# Editing an antibody against a fungal DNA repair methyltransferase

The target is methylated-DNA--protein-cysteine methyltransferase from Fungi incertae sedis.

Target sequence: MSLARAFPPAVKYFPTQSGERSDFINSKTSRRVTEFQFRVYDLCAQIPAGRISTYKMISDALKSSPRAVGQALRNNPFDPLPVPCHRVLASDLYLGGFSGDWGCGKVSNKRSLLNSEGIDLDENDYVVVDKRSQYLFNDFVVPI

Starting antibody Fv, with heavy (HC) and light (LC) chains each numbered sequentially: VH: QITLKESGPTLVKPTQTLTLTCTFSGFSLSDSDVRVSWIRQPPGKALEWLASIYSKDKKRYNPSLKSRLTVTKDTSKNQVVLTMTNMDPVDTATYYCARIDNMGRMYWGQGTLVTVSS VL: DIQMTQSPSSLSTSVGDRVTITCRASQDIYSPVAWYQQKPGKAPKLLIYDTDYLNSGVASRFSGSGSGTDFTFTISSLQPEDVATYFCQQSFLGALTFGQGTKLEIK

The two are predicted to dock like this:
């Protein structure tokens, strides 16, 4: 019997203290991570394995827009854990997101990560209809 | 600025096959994960979805019309093509192409009226 | 197969009045509902997307609300230029369905 060395995805350092955040440089963009971006990442980090949310649900919780949320997640330096942006879908439950790039980079792994977490997608990369209520997460806690 | 334009015949006889082309400007179909839909509207009636085509040539059809429809993508011409067989006067409508972004916004072409009569 | 049942089919009211149009989905679709204005001979104009987001360049008197199965479109104060047909659209799981339309007129 294999021990099923299904190692969890690598866990990135995620600063939680305001002093650590104010000058944190995003290694992907070479720019500071903004306060708004950290708020998006804080909410995204709340989505459990086996669950998904939408850009709209996060944007509603932050009183922002799905475009702004999607741009923050596209540049996420803390993926796949502790900030699992692969768990955030469009409102029609299409896997595309704002990146829209299924064949390149980190987005190309989104399908694989979701499947490994028990999320089923149809042949056109939509969440299967009979399991959507099991998967959707919207119980965000917004820090002040 | 991304635009879409429908083109094709305006008059088709019953039983003939309709071929409509949607031409994109302002972005490249070969470089994009874009969802494109064909929709029609008979005069004075509701809009009806016909077909969609996604990246990697994935396709979805209205089940009530599936046997008559084919949608294809021609990336070299930056076009999406709809073919509808066995046209009937009831198929007289304005035909639109549209794209859908990941926020659920649709961007429509101007539409082209296709009349089916003898 | 998701049906969108829109009501009313027509509405005649006065400038400055509040207008409310509803769409009901035959099953829970969460939020991917859009609202359109269409004038004769023209393509549909997007007003509201994803239930309640106002499209760029659209007047703030237009709004949307709802979730699940019940969706509402509102014009807070009707203007003369708002004479048109209005309809909803759902895009859940990639199959598009449209409401039958509401013809809005001014008395």
């Amino acid at each position: 019997m294999s021990l099923a060395r299904a190692f969890p995805p690598a866990v990135k350092y995620f600063p939680t203290q305001s002093g650590e955040r104010s000058d944190f440089i995003n290694s992907k963009t070479s720019r500071r991570v903004t306060e708004f971006q950290f708020r998006v990442y804080d909410l995204c980090a709340q989505i459990p394995a086996g669950r998904i949310s939408t850009y709209k649900m996060i944007s509603d919780a932050l009183k922002s827009s799905p475009r702004a949320v999607g741009q923050a997640l596209r540049n996420n330096p803390f993926d796949p854990l502790p900030v699992p942006c692969h768990r955030v879908l469009a409102s029609d439950l299409y896997l595309g997101g704002f990146s829209g790039d299924w064949g390149c980079g980190k987005v190309s792994n989104k399908r694989s990560l979701l499947n490994s977490e028990g999320i089923d997608l149809d042949e056109n990369d939509y969440v299967v209809v009979d399991k959507r209520s099991q998967y959707l997460f919207n119980d965000f806690v917004v820090p002040i | 600025q991304i635009t879409l334009k429908e083109s094709g015949p305006t008059l088709v006889k019953p039983t003939q096959t309709l071929t409509l082309t949607c031409t994109f400007s302002g972005f490249s179909l070969s470089d994009s994960d874009v969802r494109v839909s064909w929709i029609r509207q008979p005069p004075g009636k509701a809009l009806e979805w016909l077909a969609s085509i996604y990246s990697k040539d994935k396709k979805r059809y209205n089940p009530s019309l599936k046997s008559r429809l084919t949608v294809t993508k021609d990336t070299s011409k930056n076009q999406v093509v709809l073919t509808m067989t066995n046209m009937d006067p009831v198929d007289t409508a304005t035909y639109y192409c549209a794209r859908i972004d990941n926020m659920g916004r649709m961007y429509w072409g101007q539409g082209t009226l296709v009349t089916v009569s003898s | 197969d998701i049906q969108m049942t829109q009501s009313p089919s027509s509405l005649s009211t006065s400038v400055g009045d509040r207008v409310t149009i509803t769409c009901r989905a035959s099953q829970d679709i969460y939020s991917p509902v859009a609202w359109y204005q269409q004038k004769p001979g023209k393509a549909p104009k997007l007003l509201i997307y994803d239930t309640d987001y106002l499209n760029s360049g659209v007047a703030s008197r237009f709004s949307g609300s709802g979730s699940g199965t019940d969706f509402t479109f509102t014009i807070s104060s009707l203007q003369p230029e708002d004479v048109a047909t209005y309809f909803c659209q759902q895009s859940f799981l990639g199959a598009l369905t449209f409401g039958q339309g509401t013809k809005l007129e001014i008395k």

Every structure and binding effect here is computed, and none has been measured.

## 1. HC R35V+K58R

Could you tell me whether HC R35V+K58R improves affinity? No, predicted affinity drops sharply.

HC R35 starts out salt-bridged to target D92, lying against target Y94 and hydrogen-bonded to target Y126, while HC K58 only grazes target E123 and N124. The variant cannot be placed reliably on the target. Losing the well-connected arginine is the likelier cause, though the pair leaves that unproven.

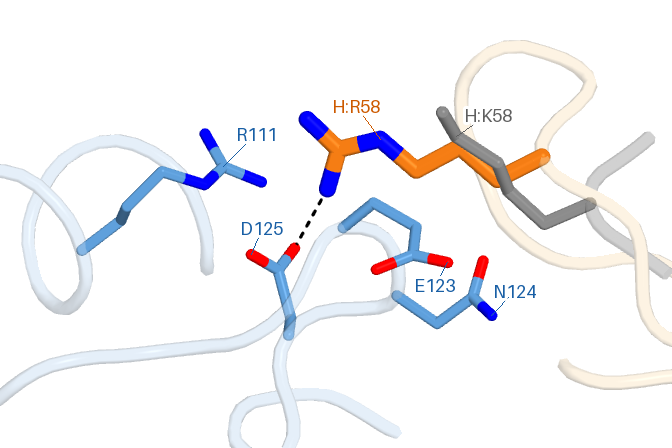
HC K58R near target R111, E123, N124 and D125, with the old side chain gray, the new one orange and target residues blue. Throughout, dashed lines are the polar contacts of just the one model drawn; the text follows the consensus of the predictions, so the two can differ.

## 2. HC D33S + LC F92L

If you try HC D33S + LC F92L, what would you anticipate? Essentially no change in predicted binding.

Serine at HC 33 gives up the aspartate's hydrogen bond to target Y94 and merely brushes target F98 and S99. Leucine at LC 92 meets target D92, L93 and R132 just as phenylalanine does, one hydrophobic side chain standing in for another. Neither edit is kept.

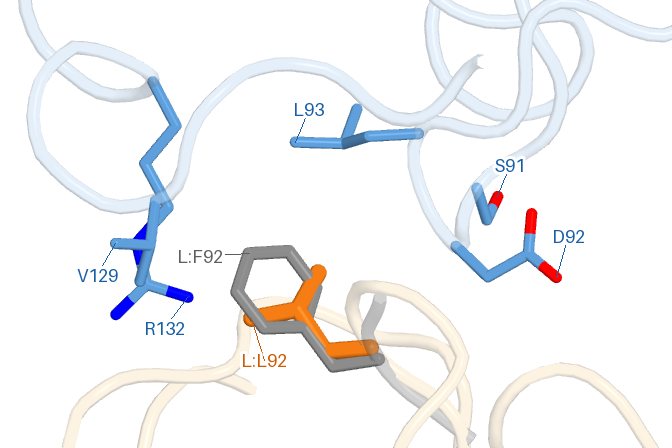
LC F92L with target S91, D92, L93, V129 and R132.

## 3. LC P32H

Does LC P32H help, hurt or make no difference? It hurts predicted binding badly.

LC P32, in CDR-L1, rests against target S91 and D92. With histidine there, no dependable bound structure emerges. A plausible reading is that the compact proline fills a space too tight for an imidazole ring.

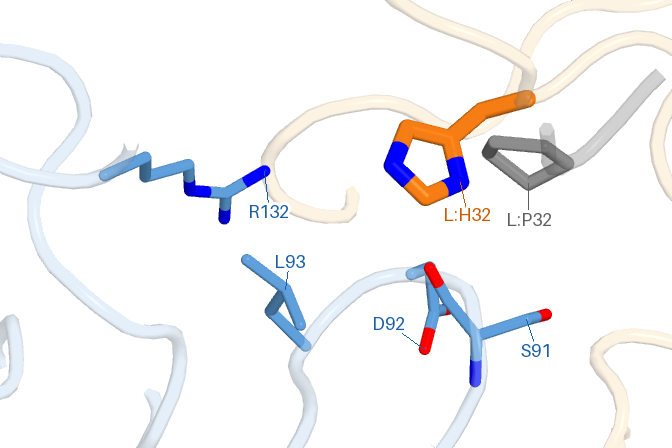
LC P32H with target S91, D92, L93 and R132.

## 4. LC S91N

How does LC S91N change affinity for the target? The prediction is that it lowers it.

At this CDR-L3 position, serine and asparagine both make only glancing contact with target D92, so the contacts do not explain the decline.

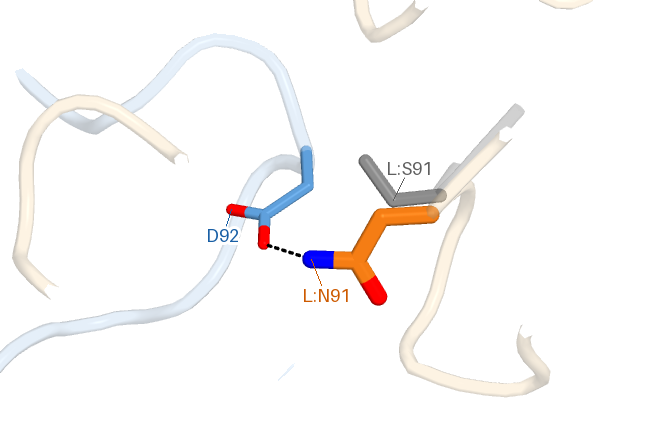
LC S91N beside target D92.

## 5. LC S91R+F92L

Does binding survive LC S91R+F92L intact? Yes, it is predicted to stay about the same.

Where serine hardly reaches target D92, LC R91 presses against it and forms a salt bridge. Next door, LC L92 keeps the phenylalanine's contact with target D92 but lets go of target L93 and R132. Gains and losses may cancel, and the starting antibody remains the working design.

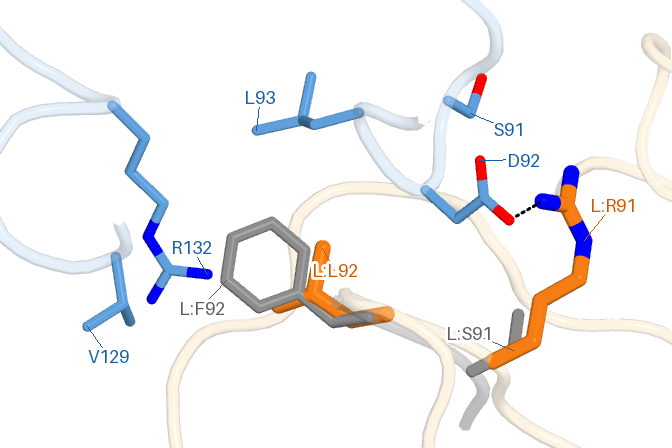
LC S91R+F92L with target S91, D92, L93, V129 and R132.

## 6. LC P32S+L93S

Would you say LC P32S+L93S improves affinity? No, computed affinity drops.

LC S32 trades the proline's packing for a hydrogen bond to the backbone of target S91. LC L93 has a backbone-to-backbone hydrogen bond with target D92 and nestles against target L93, Y126 and V129, whereas its serine replacement only skims target R132. HC R60 gains a salt bridge to target D122, but the lost nonpolar contact may count for more. Either edit could be responsible.

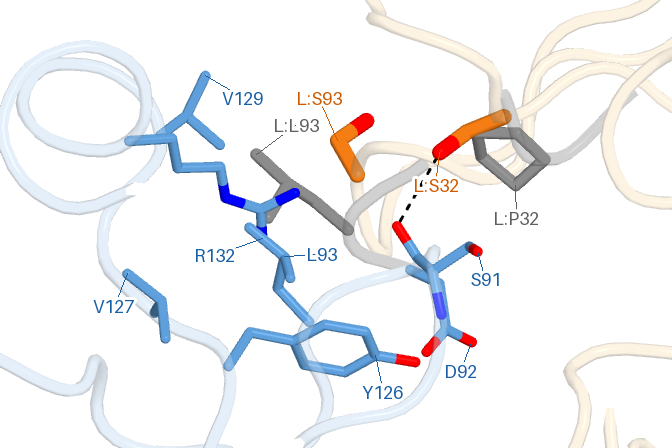
LC P32S+L93S with target S91, D92, L93, Y126, V127, V129 and R132.

## 7. HC R35G

What would you expect for binding if you try HC R35G? A predicted decline.

Glycine retains none of the arginine's hold on target D92, Y94 and Y126. CDR-H2 finds new contacts with target N124 and Y126, while LC F92 slips off target D92 and R132. This lone edit shows that HC R35 matters, probably because its long, positive side chain can engage an acid and nearby tyrosines at once.

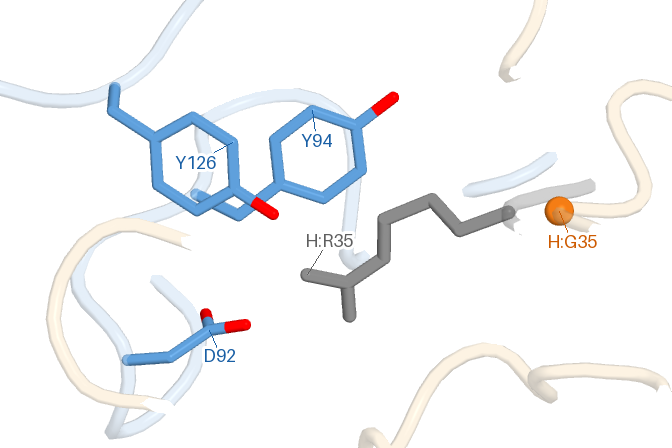
HC R35G with target D92, Y94 and Y126.

## 8. LC S31T+L93G

How would you rate LC S31T+L93G: helpful, harmful or neutral? Helpful for predicted binding, and the variant becomes the working design.

LC T31 stays against target K56 but lacks the serine's hydrogen bond to target S91. LC G93 sheds the leucine's packing and backbone bond, lightly touching target D92 and Y126. The gains lie elsewhere: HC K58 settles against target N124, and HC R60 pairs with target D122. A smaller, more flexible CDR-L3 may let the antibody seat better, although the edits are not separated and that same salt bridge also appears in trial 6.

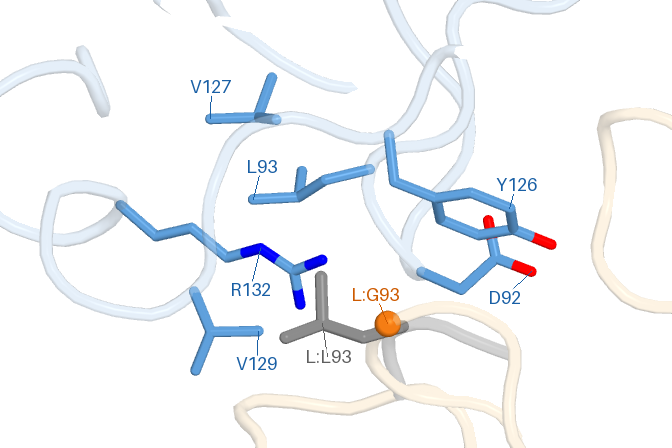
LC L93G with target D92, L93, Y126, V127, V129 and R132.

## 9. LC G94Y

What does LC G94Y do to affinity? It is predicted to lower it greatly.

The glycine grazes target Y126, and the tyrosine, for all its bulk, only grazes target V129. CDR-H2 contacts rearrange, with HC K58 leaving target N124 and HC R60 moving against it. These shifts do not clearly explain so large a drop. Perhaps CDR-L3 needs a backbone shape that glycine adopts easily.

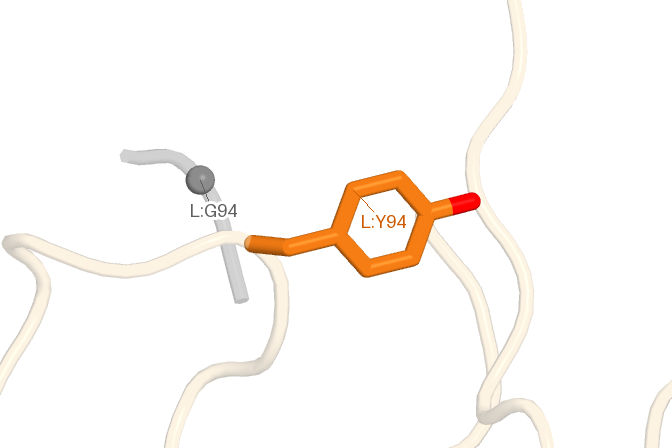
LC G94Y, with the old binder laid onto the new pose and no target residue close enough to draw.

## 10. HC D33Q + LC G94W

Does binding come through HC D33Q + LC G94W intact? No, modelled binding weakens severely.

In the working design, HC D33 sits loosely by target Y94, G97, F98 and V107, and LC G94 by target Y126. The variant's position on the target is too uncertain to read contacts from. Another large aromatic at LC 94 echoes trial 9, but the glutamine may contribute too.

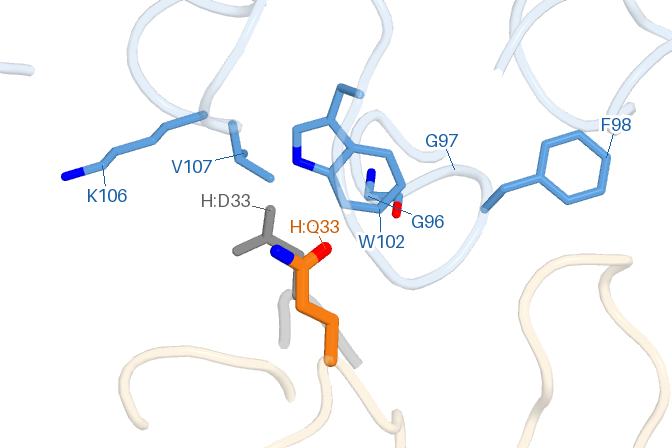
HC D33Q with target G96, G97, F98, W102, K106 and V107.

## 11. HC R35G + LC D50G

Can you tell whether HC R35G + LC D50G improves affinity? No, predicted affinity falls steeply.

Gone are the arginine that bridges to target D92 and the CDR-L2 aspartate that lies against target K56 and hydrogen-bonds to target S91. No trustworthy complex results. HC R35G already hurts alone in the starting antibody, and stripping a polar anchor from the other chain plausibly compounds the damage.

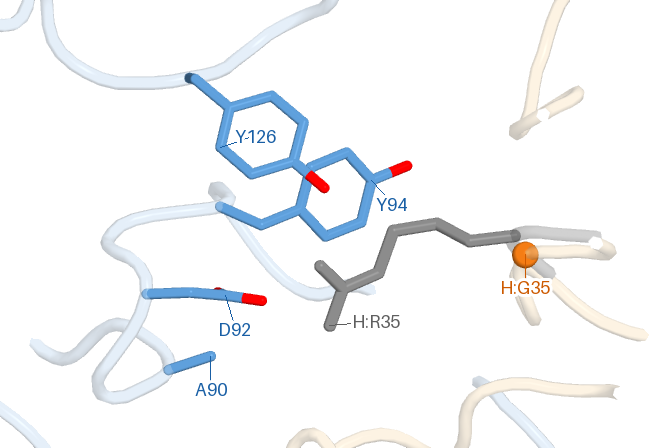
HC R35G, with the variant laid onto the earlier design's pose, near target A90, D92, Y94 and Y126.

## 12. HC G104L + LC Y30L

Suppose you try HC G104L + LC Y30L: what happens to binding? A predicted improvement, so both edits join the working design.

HC G104, in CDR-H3, has no lasting contact with the target, while leucine reaches target S91 and D92. LC Y30 leans only on target L136, and leucine there adds target L93 and R132. Both new side chains seem to fill space around the same target loop, helped by the nonpolar stem that target R132 offers. Their individual shares are unknown.

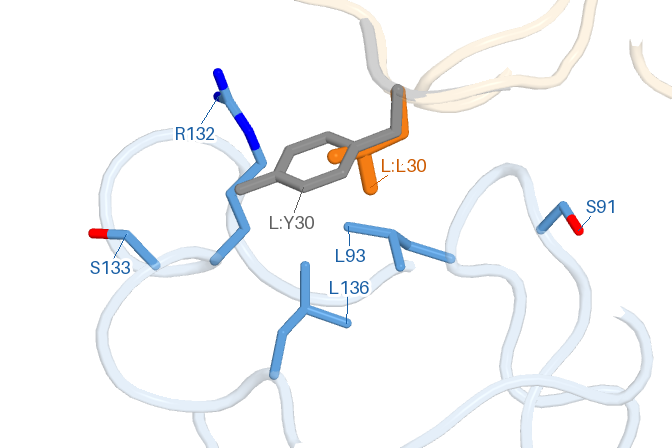
LC Y30L with target S91, L93, R132, S133 and L136.

## 13. LC F92L

Is LC F92L alone a help, a hindrance or neutral? It helps predicted binding and is carried forward.

In the working design, phenylalanine touches target L93, V129 and R132. Leucine keeps these and adds target D92, while target R132 exchanges its salt bridge with LC D28 for a hydrogen bond with LC Q27. The smaller side chain may fit this version of the interface more snugly. Trials 2 and 5 include the same edit with no net gain, so its value appears to depend on the accompanying residues.

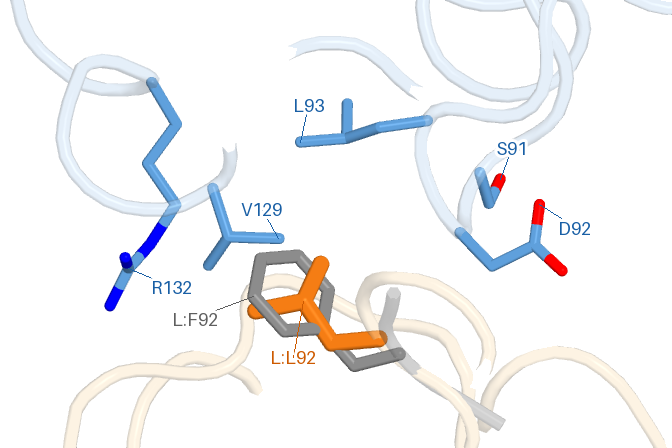
LC F92L among target S91, D92, L93, V129 and R132.

## 14. HC N102D + LC Y53W

How does HC N102D + LC Y53W affect affinity? It is expected to leave it about unchanged.

HC 102 moves from target W102 to target G96 and hydrogen-bonds to the backbone of target G97. Tryptophan at LC 53 loses the tyrosine's contact with target K56 and hydrogen bond to target D60, lying instead along target S64, S65 and P66. It looks like an even trade, and the working design stands.

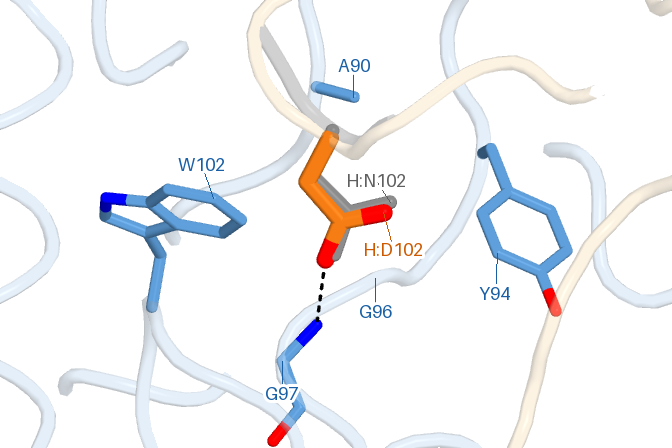
HC N102D with target A90, Y94, G96, G97 and W102.

## 15. LC G93I

Does binding stay intact with LC G93I? No, it is predicted to weaken drastically.

By now LC G93 makes a backbone-to-backbone hydrogen bond with target D92. Isoleucine loses it and sits against target N124 and Y126. Meanwhile HC K58 loses its salt bridge to target D125, and HC K59 its backbone hydrogen bond to target N124. The original leucine manages the bond to target D92, so size alone is an incomplete explanation. Isoleucine's branching close to the backbone may suit this edited loop poorly.

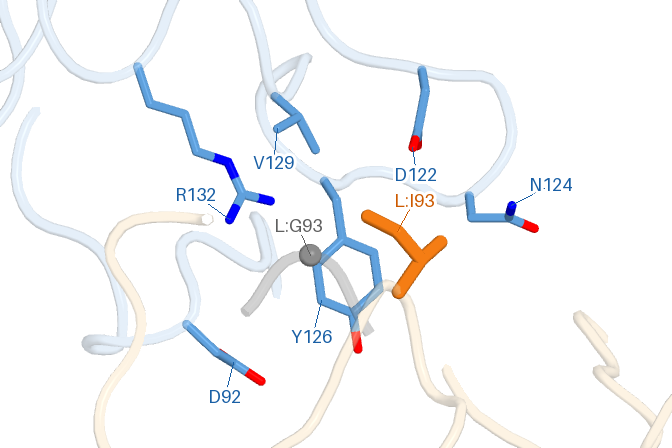
LC G93I with target D92, D122, N124, Y126, V129 and R132.

## 16. HC N102H + LC P32T

Could you say whether HC N102H + LC P32T improves affinity? No, computed affinity holds steady.

Histidine at HC 102 keeps the contact with target W102 and adds target Y94 and G96. Threonine at LC 32 covers target S91 and D92 as proline does, consistent with a site that accepts compact side chains able to pack. Neither edit is adopted.

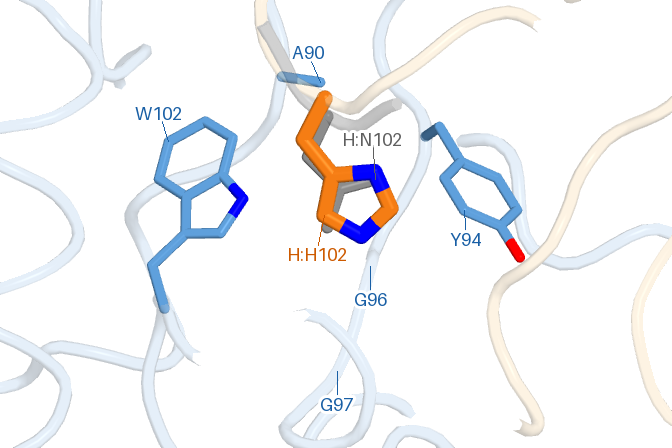
HC N102H with target A90, Y94, G96, G97 and W102.

## 17. HC D33S+M103F

What outcome would you anticipate from HC D33S+M103F? Essentially no change in modelled binding.

HC D33 hydrogen-bonds to target Y94 and S99, whereas serine just skirts target Y94 and G97. Phenylalanine at HC 103 preserves the methionine's packing with target P66 and R67 and swaps target W102 for Y55. This patch seems to accept either large hydrophobic side chain, and the working design is retained.

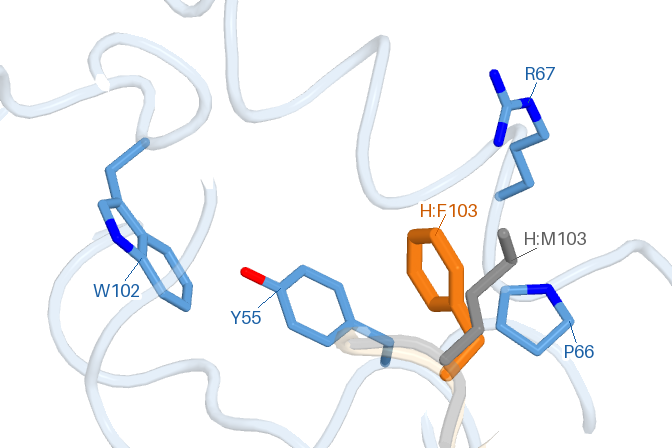
HC M103F with target Y55, P66, R67 and W102.

## What this target wants from a binder

The best design is the one from trial 13, carrying HC G104L and LC Y30L+S31T+F92L+L93G. It is predicted to bind far better than the starting antibody, and its interface is modelled with confidence.

Final sequence: VH: QITLKESGPTLVKPTQTLTLTCTFSGFSLSDSDVRVSWIRQPPGKALEWLASIYSKDKKRYNPSLKSRLTVTKDTSKNQVVLTMTNMDPVDTATYYCARIDNMLRMYWGQGTLVTVSS VL: DIQMTQSPSSLSTSVGDRVTITCRASQDILTPVAWYQQKPGKAPKLLIYDTDYLNSGVASRFSGSGSGTDFTFTISSLQPEDVATYFCQQSLGGALTFGQGTKLEIK

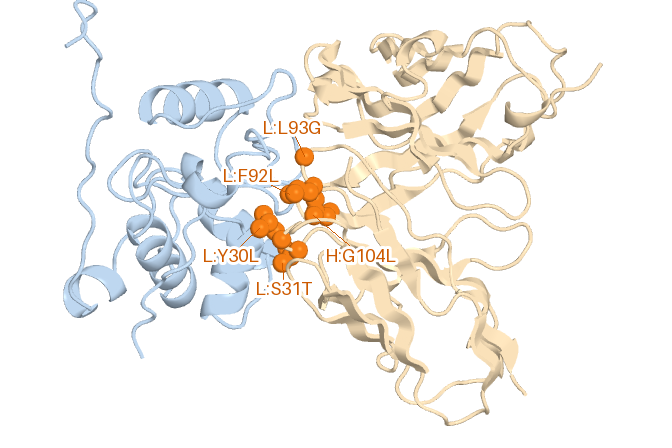
The whole final complex, with the target pale blue, the binder pale orange and side chains that differ from the start as orange spheres.

The predictions favor a binder that surrounds the target loop from S91 to Y94. Arginine at HC 35 is the best-supported anchor, pairing with target D92 while engaging target Y94 and Y126. Leucines supply the packing, with HC 104 against target S91 and D92, and LC 30 and LC 92 against target L93 and R132. Of these leucines, only LC 92 is tested alone.

Close to that loop, the predictions favor small residues: proline or perhaps threonine at LC 32, glycine at LC 93, whose backbone bonds to target D92, and glycine at LC 94. Farther out, the modelled interface matches charges, with LC D50 and D52 at target K56, HC K58 at target D125 and HC R60 at target D122. HC 33, HC 102, HC 103 and LC 53 look more permissive, at least in paired edits, although new contacts there bring no predicted gain.

The changes to avoid, on these predictions, are removing HC R35, placing histidine at LC 32, asparagine at LC 91 or isoleucine at LC 93, putting serines at LC 32 and LC 93 together, and adding a large aromatic at LC 94.